# Mutating a minibinder against a Clostridium helix-turn-helix domain protein

Target, a helix-turn-helix domain protein from Clostridium: MEEYKTADRMRHDKKKVMTVSQFMEEYCIGHNKAYELIHCKDFPVVFCGRKALIIRNKVDEWFLEHLGEKF

Starting minibinder: GPHHMSERESRRLFLRIIRLFRELVRLLRNKNYREARIILRRLVRLMRRSRGLPRKYRRFLRRMIRNLRRLANRSKDKEVKRIISELIAFQ

A model of the two together, with the target as the first chain:
């Protein structure tokens, strides 16, 4: 029953920005690696005080442009 | 002769594969197994094409597969384990 609503909730929850926790979950990346990545040059993030707001639709392209680097 | 995959085609295929990986993870976390199996079938088809990608692309995709294996190993959810195992078996 609840599974009929899961796809809709995912669309409603999908925002232009994501938290580091959401980034970790969507990409199956560990905590230490995620915090390393968000501080890499040109990573699509905006720091708002203590919060890191990751620009969701730019992350895949960032990885594409940095494929030769360690992950 | 055989068609070489252009850089543009490689980038496009890579982005499609990454998007499907993200969708699969999200669906599994939300226990949406029916839609996860639909995404799995698409991902398997695209992963087959990824064999023609340059090494840097394939290296990144193997890392994502490793991350999915960790997700399956940690999970107590039998459907998550089955779906991920099916994807990995295609590798």
């Amino acid at each position: 029953m609840e599974e009929y609503k899961t796809a809709d909730r995912m669309r409603h929850d999908k925002k232009k920005v994501m938290t580091v926790s959401q980034f970790m979950e969507e990409y199956c990346i560990g905590h230490n690696k995620a915090y390393e990545l968000i501080h890499c040059k040109d990573f699509p993030v905006v720091f708002c005080g203590r919060k890191a707001l990751i620009i969701r639709n730019k992350v895949d392209e960032w990885f594409l442009e940095h494929l030769g680097e360690k992950f | 002769g055989p068609h070489h995959m252009s850089e543009r085609e490689s980038r496009r295929l890579f982005l499609r594969i990454i998007r499907l990986f993200r969708e699969l993870v999200r669906l599994l976390r939300n226990k949406n197994y029916r839609e996860a199996r639909i995404i799995l079938r698409r991902l398997v088809r695209l992963m087959r094409r990824s064999r023609g990608l340059p090494r840097k692309y394939r290296r990144f995709l193997r890392r994502m597969i490793r991350n999915l294996r960790r997700l399956a190993n940690r999970s107590k959810d039998k459907e998550v384990k089955r779906i991920i195992s099916e994807l990995i078996a295609f590798q």

All structures and binding effects described here were predicted by computer, not measured.

## Round 1: Y57M/N67A

Y57M/N67A left predicted affinity about level, so the starting design remained the template, the best design so far and the basis for the next mutations. On binder helix 3, Y57 had touched target L64 and L67, whereas methionine reached only L67. A67 stayed against target C28 without asparagine's hydrogen bond to its backbone. A new contact between binder K56 and target G68 may have offset these losses.

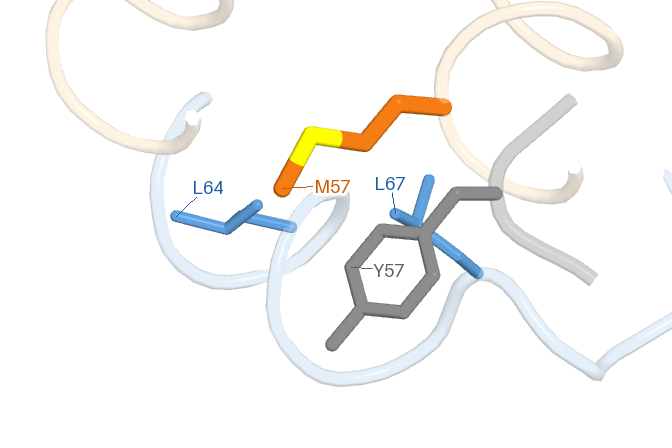
Y57M beside target L64 and L67, with the old side chain gray, the new one orange and target residues blue. Throughout, dashed lines are the polar contacts of just the one model drawn; the text follows the consensus of the predictions, so the two can differ.

## Round 2: R11L/N32T

R11L/N32T brought a large predicted loss. R11, on binder helix 1, had rested against target L64 and formed a salt bridge with E65, while binder loop residue N32 had no lasting contact. The variant could not be placed reliably on the target. Removing the arginine was the likelier cause, though this round did not separate the mutations.

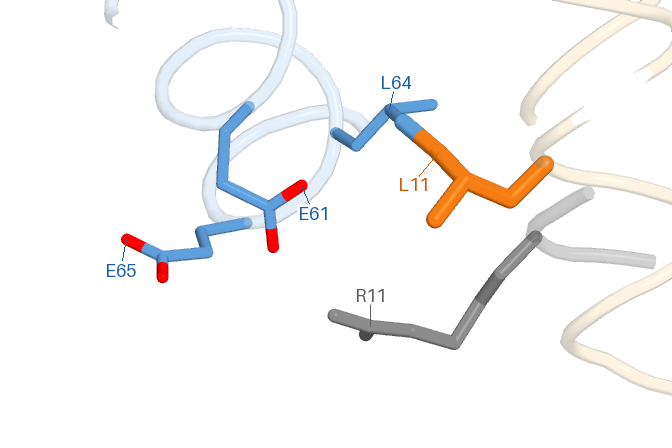
R11L near target E61, L64 and E65.

## Round 3: M64R

M64R produced a large predicted gain and became the template. On binder helix 3, methionine had made no consistent contact, but arginine hydrogen-bonded to the backbone of target Y27. Binder F14, I18 and F21 also gained contacts with target F63, Y27 and C28, respectively, although binder R11 lost its salt bridge. Y27 lies at the end of a target helix, where backbone carbonyls are often free, so a long hydrogen-bond donor plausibly anchored the binder there.

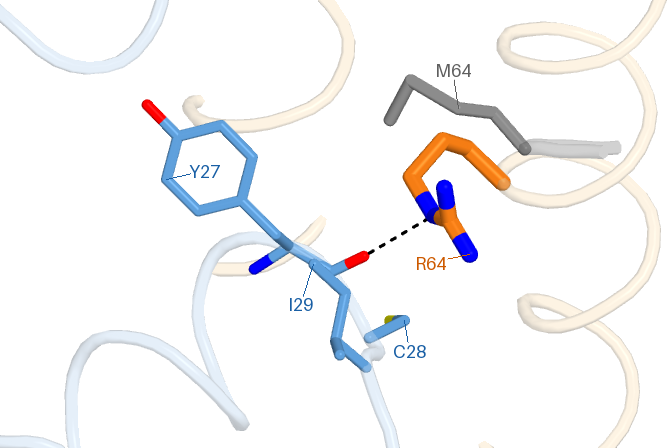
M64R with target Y27, C28 and I29.

## Round 4: K56R

Predicted affinity fell with K56R, and the template kept its lysine. This helix 3 residue had lain against target L67 and G68, while arginine touched only L67. Binder R11 regained its salt bridge, but binder F14 lost target F63. Since the charge was preserved, the broader arginine tip may have fitted this target loop less well.

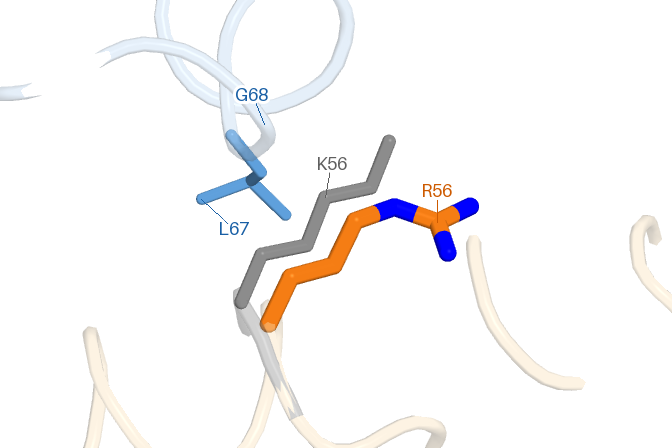
K56R beside target L67 and G68.

## Round 5: K56N

K56N was also expected to be a weaker binder. Asparagine likewise kept target L67 and lost G68. With both a larger charged residue and a shorter neutral one falling behind, lysine's slender reach seemed to suit the site.

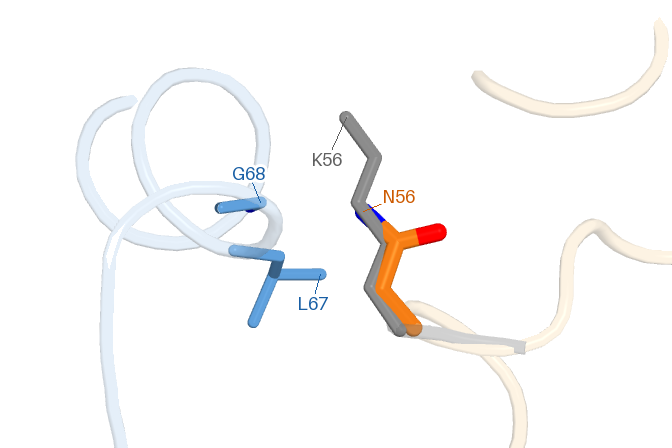
K56N beside target L67 and G68.

## Round 6: R64K

R64K caused a large predicted loss. Binder R64 had bonded to the backbone of target Y27, and with lysine no dependable binding arrangement emerged. Positive charge alone was apparently insufficient, which pointed to arginine's extra length and its flat, hydrogen-bonding guanidinium group.

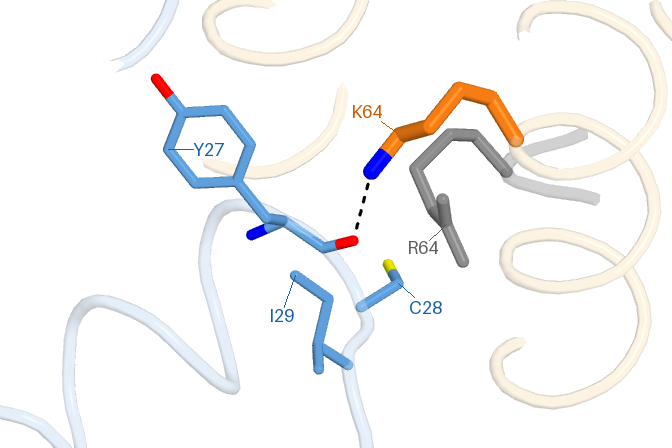
R64K near target Y27, C28 and I29.

## Round 7: R69E/F90A

Predicted affinity rose with R69E/F90A, and both mutations joined M64R in the template. Neither position, on binder helices 3 and 4 respectively, contacted the target steadily before or after. Elsewhere, binder R64 settled against target Y27 and added a hydrogen bond to the C28 backbone, while binder R11 recovered its salt bridge with target E65. The effect was presumably indirect and could not be assigned to either mutation.

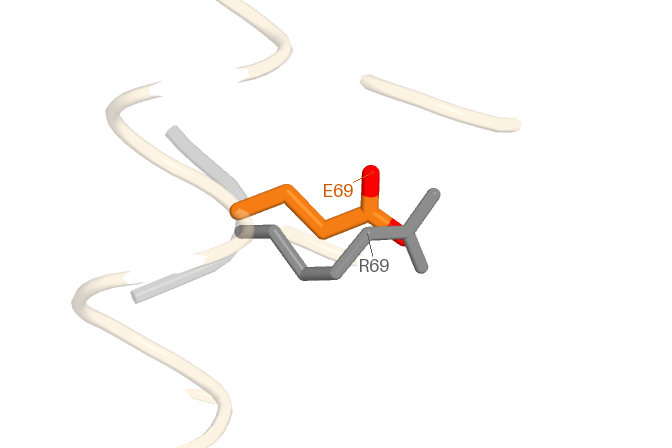
R69E, with no target residue close enough to draw.

## Round 8: L15M/K56R

L15M/K56R gave a predicted loss against the new template. On binder helix 1, M15 retained leucine's contacts with target D60 and L64. Binder K56 had by now formed a hydrogen bond to the target L67 backbone, which arginine lacked. Bonds from binder Y57 and R64 to the backbones of target L64 and C28 also disappeared, and a new salt bridge between binder R26 and target D13 apparently did not compensate.

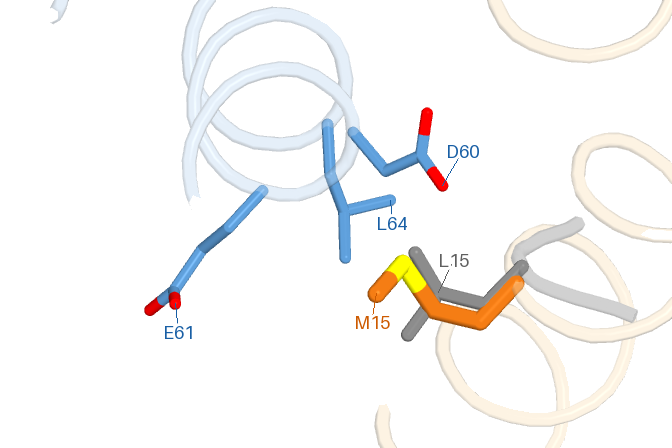
L15M with target D60, E61 and L64.

## Round 9: N67E

With N67E, predicted affinity fell sharply. Binder N67 had hydrogen-bonded to the backbone of target C28, and glutamate kept the contact without the bond. Binder K56 and Y57 lost their bonds to the target backbone too. Alanine had been tolerated alongside Y57M in round 1, so the missing C28 bond was probably not the whole explanation. A longer, negatively charged side chain near backbone oxygens may have been the greater problem.

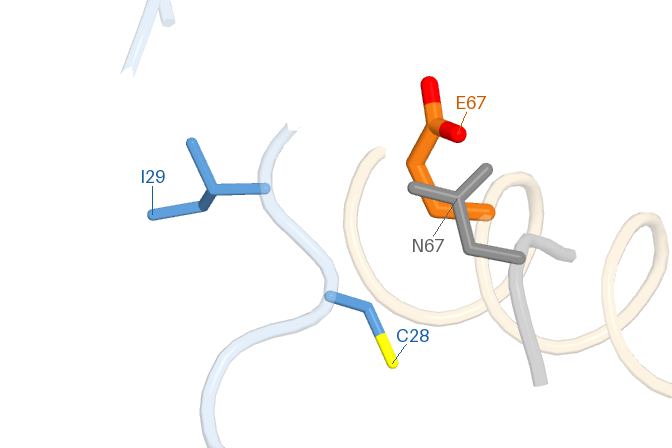
N67E beside target C28 and I29.

## Round 10: L15M

On its own, L15M was expected to weaken binding. Methionine again touched target D60 and L64, but binder F14 lost target F63, and binder K56 and Y57 lost their bonds to the target backbone. Branched leucine may have held the neighbouring side chains in place better than flexible methionine.

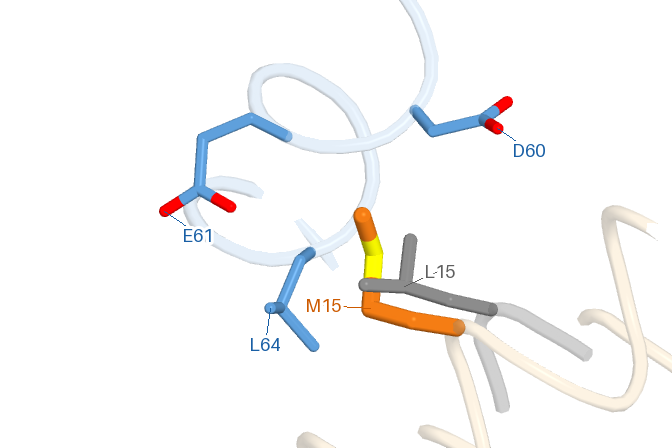
L15M near target D60, E61 and L64.

## Round 11: R11V

R11V led to a large predicted loss. As in round 2, the model found no trustworthy placement for the binder. Neither valine nor leucine can pair with target E65, suggesting that this position needed arginine's charged tip as well as its hydrocarbon stem against target L64. The salt bridge had been absent from the round 3 template, however, so reach may also have mattered.

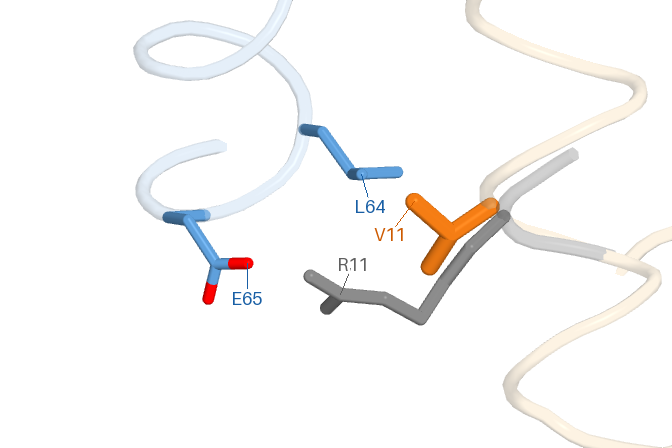
R11V near target L64 and E65, with the variant overlaid on the earlier design's pose.

## Round 12: I18M/K56R

I18M/K56R made little difference to predicted affinity and was not carried forward. On binder helix 1, I18 had touched target Y27 and D60, while methionine kept only Y27. Arginine at binder position 56 again lacked the bond to target L67. Binder R22 lost its salt bridge with target E26 but also escaped the like charge of the target's own R56. I18M may have offset the cost of K56R, but it was not tested alone.

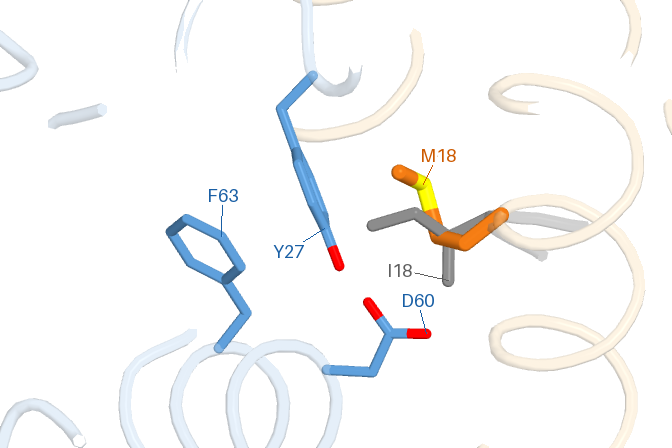
I18M with target Y27, D60 and F63.

## Round 13: K56R/N67E

The K56R/N67E variant was expected to be a much weaker binder. The new side chains still touched target L67 and C28, respectively, but neither bonded to the backbone. Binder F14 also lost target F63, and binder R64 no longer lay against target Y27. The result agreed with the predicted cost of each mutation alone.

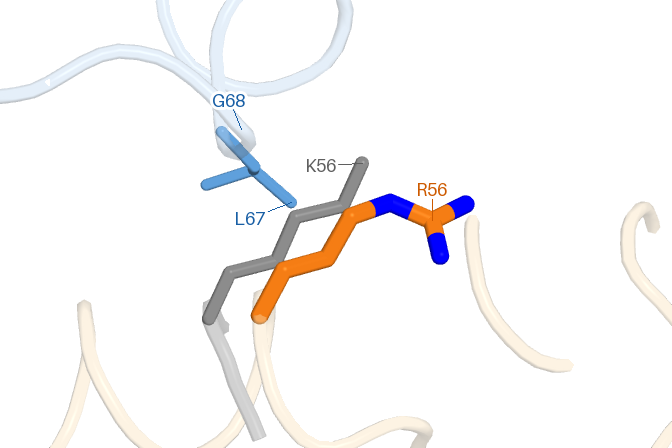
K56R next to target L67 and G68.

## Round 14: R42E

R42E was predicted to be roughly neutral, and the template stayed unchanged. Neither side chain at this position on binder helix 2 engaged the target consistently, which probably explained why a charge reversal was tolerated. Binder K56 lost its hydrogen bond to target L67, suggesting that this bond alone was not decisive.

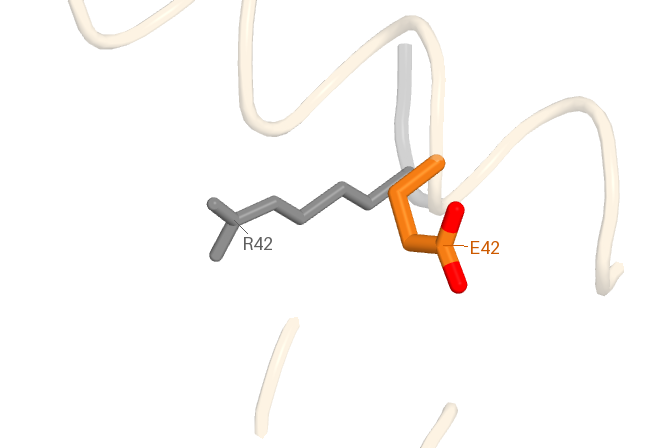
R42E, with no target residue near enough to show.

## Round 15: F14T/Y57W

Predicted affinity dropped steeply with F14T/Y57W. On binder helix 1, F14 had covered target F63, L64 and L67, whereas threonine reached only L64. W57 kept tyrosine's contacts with target L64 and L67 but lost the bond to the L64 backbone. The binder shifted, and its F21 left target Y27 and C28. Poorer coverage of the hydrophobic patch, tryptophan's bulk or both could have been responsible.

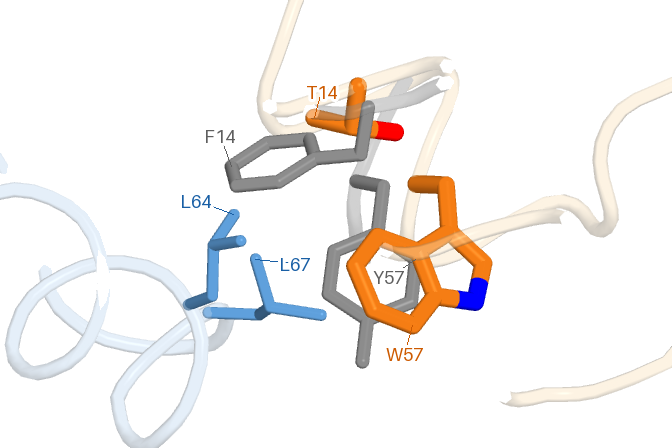
Y57W and F14T near target L64 and L67, with the old binder overlaid on the new pose.

## Round 16: V44I/N67E

V44I/N67E resulted in a large predicted loss. Position 44, on binder helix 2, made no stable target contact with either side chain, and E67 again lacked the bond to target C28. The binder moved, separating its F14 from target F63 and its F21 from Y27 and C28. Given round 9, N67E probably accounted for the loss.

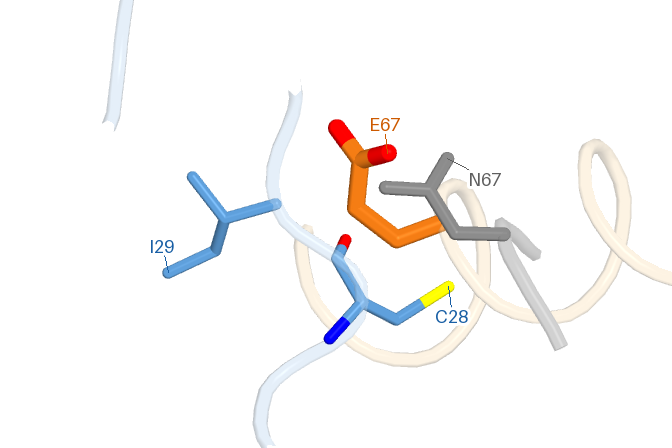
N67E with target C28 and I29.

## Round 17: L15K

L15K was expected to bind far more weakly. Lysine kept target L64 and formed a salt bridge with E61, but gave up leucine's contact with D60. Meanwhile, binder R11 lost its bridge to target E65. Together with L15M, this suggested that leucine's shape was worth more here than a new charge pair.

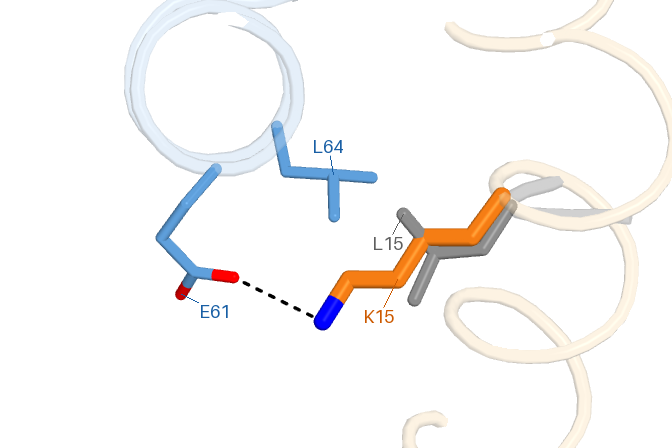
L15K near target E61 and L64, with the old binder overlaid on the new pose.

## Round 18: L71Y

Predicted affinity fell markedly with L71Y. On binder helix 3, leucine had only grazed target C28. Tyrosine made fuller contact, but binder F21 lost target Y27 and C28, and binder F14 lost target F63. The larger ring probably crowded a site that was already filled.

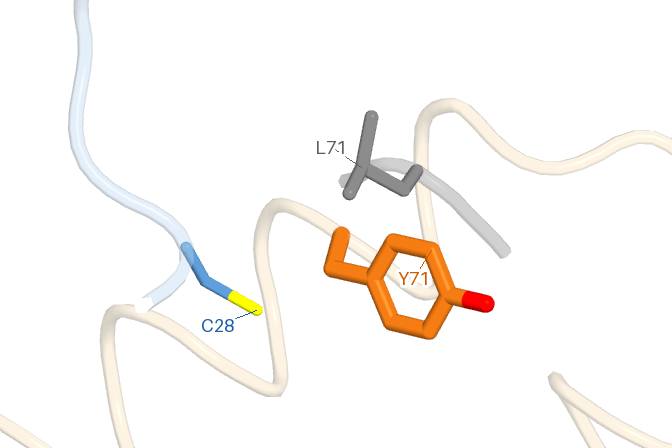
L71Y beside target C28.

## The final design

The best design was the round 7 template, M64R/R69E/F90A, a large predicted gain over the start with a confidently modelled interface.

Final sequence: GPHHMSERESRRLFLRIIRLFRELVRLLRNKNYREARIILRRLVRLMRRSRGLPRKYRRFLRRRIRNLERLANRSKDKEVKRIISELIAAQ

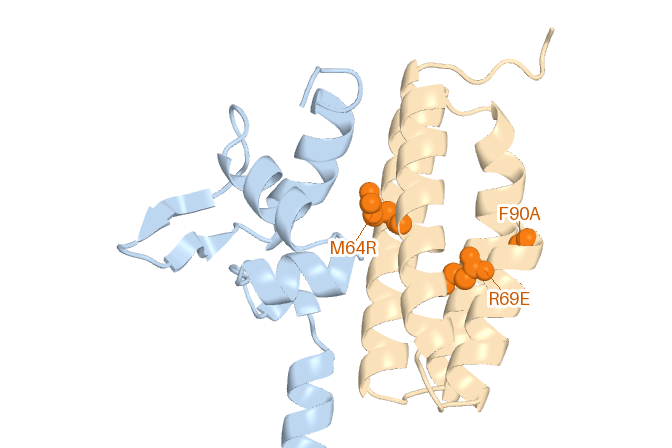
The whole final complex, with the target pale blue, the binder pale orange and side chains that differ from the start as orange spheres.

## What this target wants from a binder

The predictions favored a binder whose helices 1 and 3 covered two target patches. At target Y27 and C28, they favored hydrogen bonds to the backbone, above all from arginine at binder position 64, with neutral N67 and aromatic F21 alongside. At target F63, L64 and L67, they favored hydrophobic cover from binder F14, L15 and Y57, flanked by the long, basic R11 and K56. Binder R22 and R29 added salt bridges to target E26, D60 and E25, though neither was varied.

The changes predicted to weaken binding were an aliphatic residue at binder position 11, methionine or lysine at 15, arginine or asparagine alone at 56, lysine at 64, glutamate at 67, tyrosine at 71, and the F14T/Y57W pair. Preserving a charge or adding a contact was not enough, and the favored side chains were those that let both patches stay engaged at once.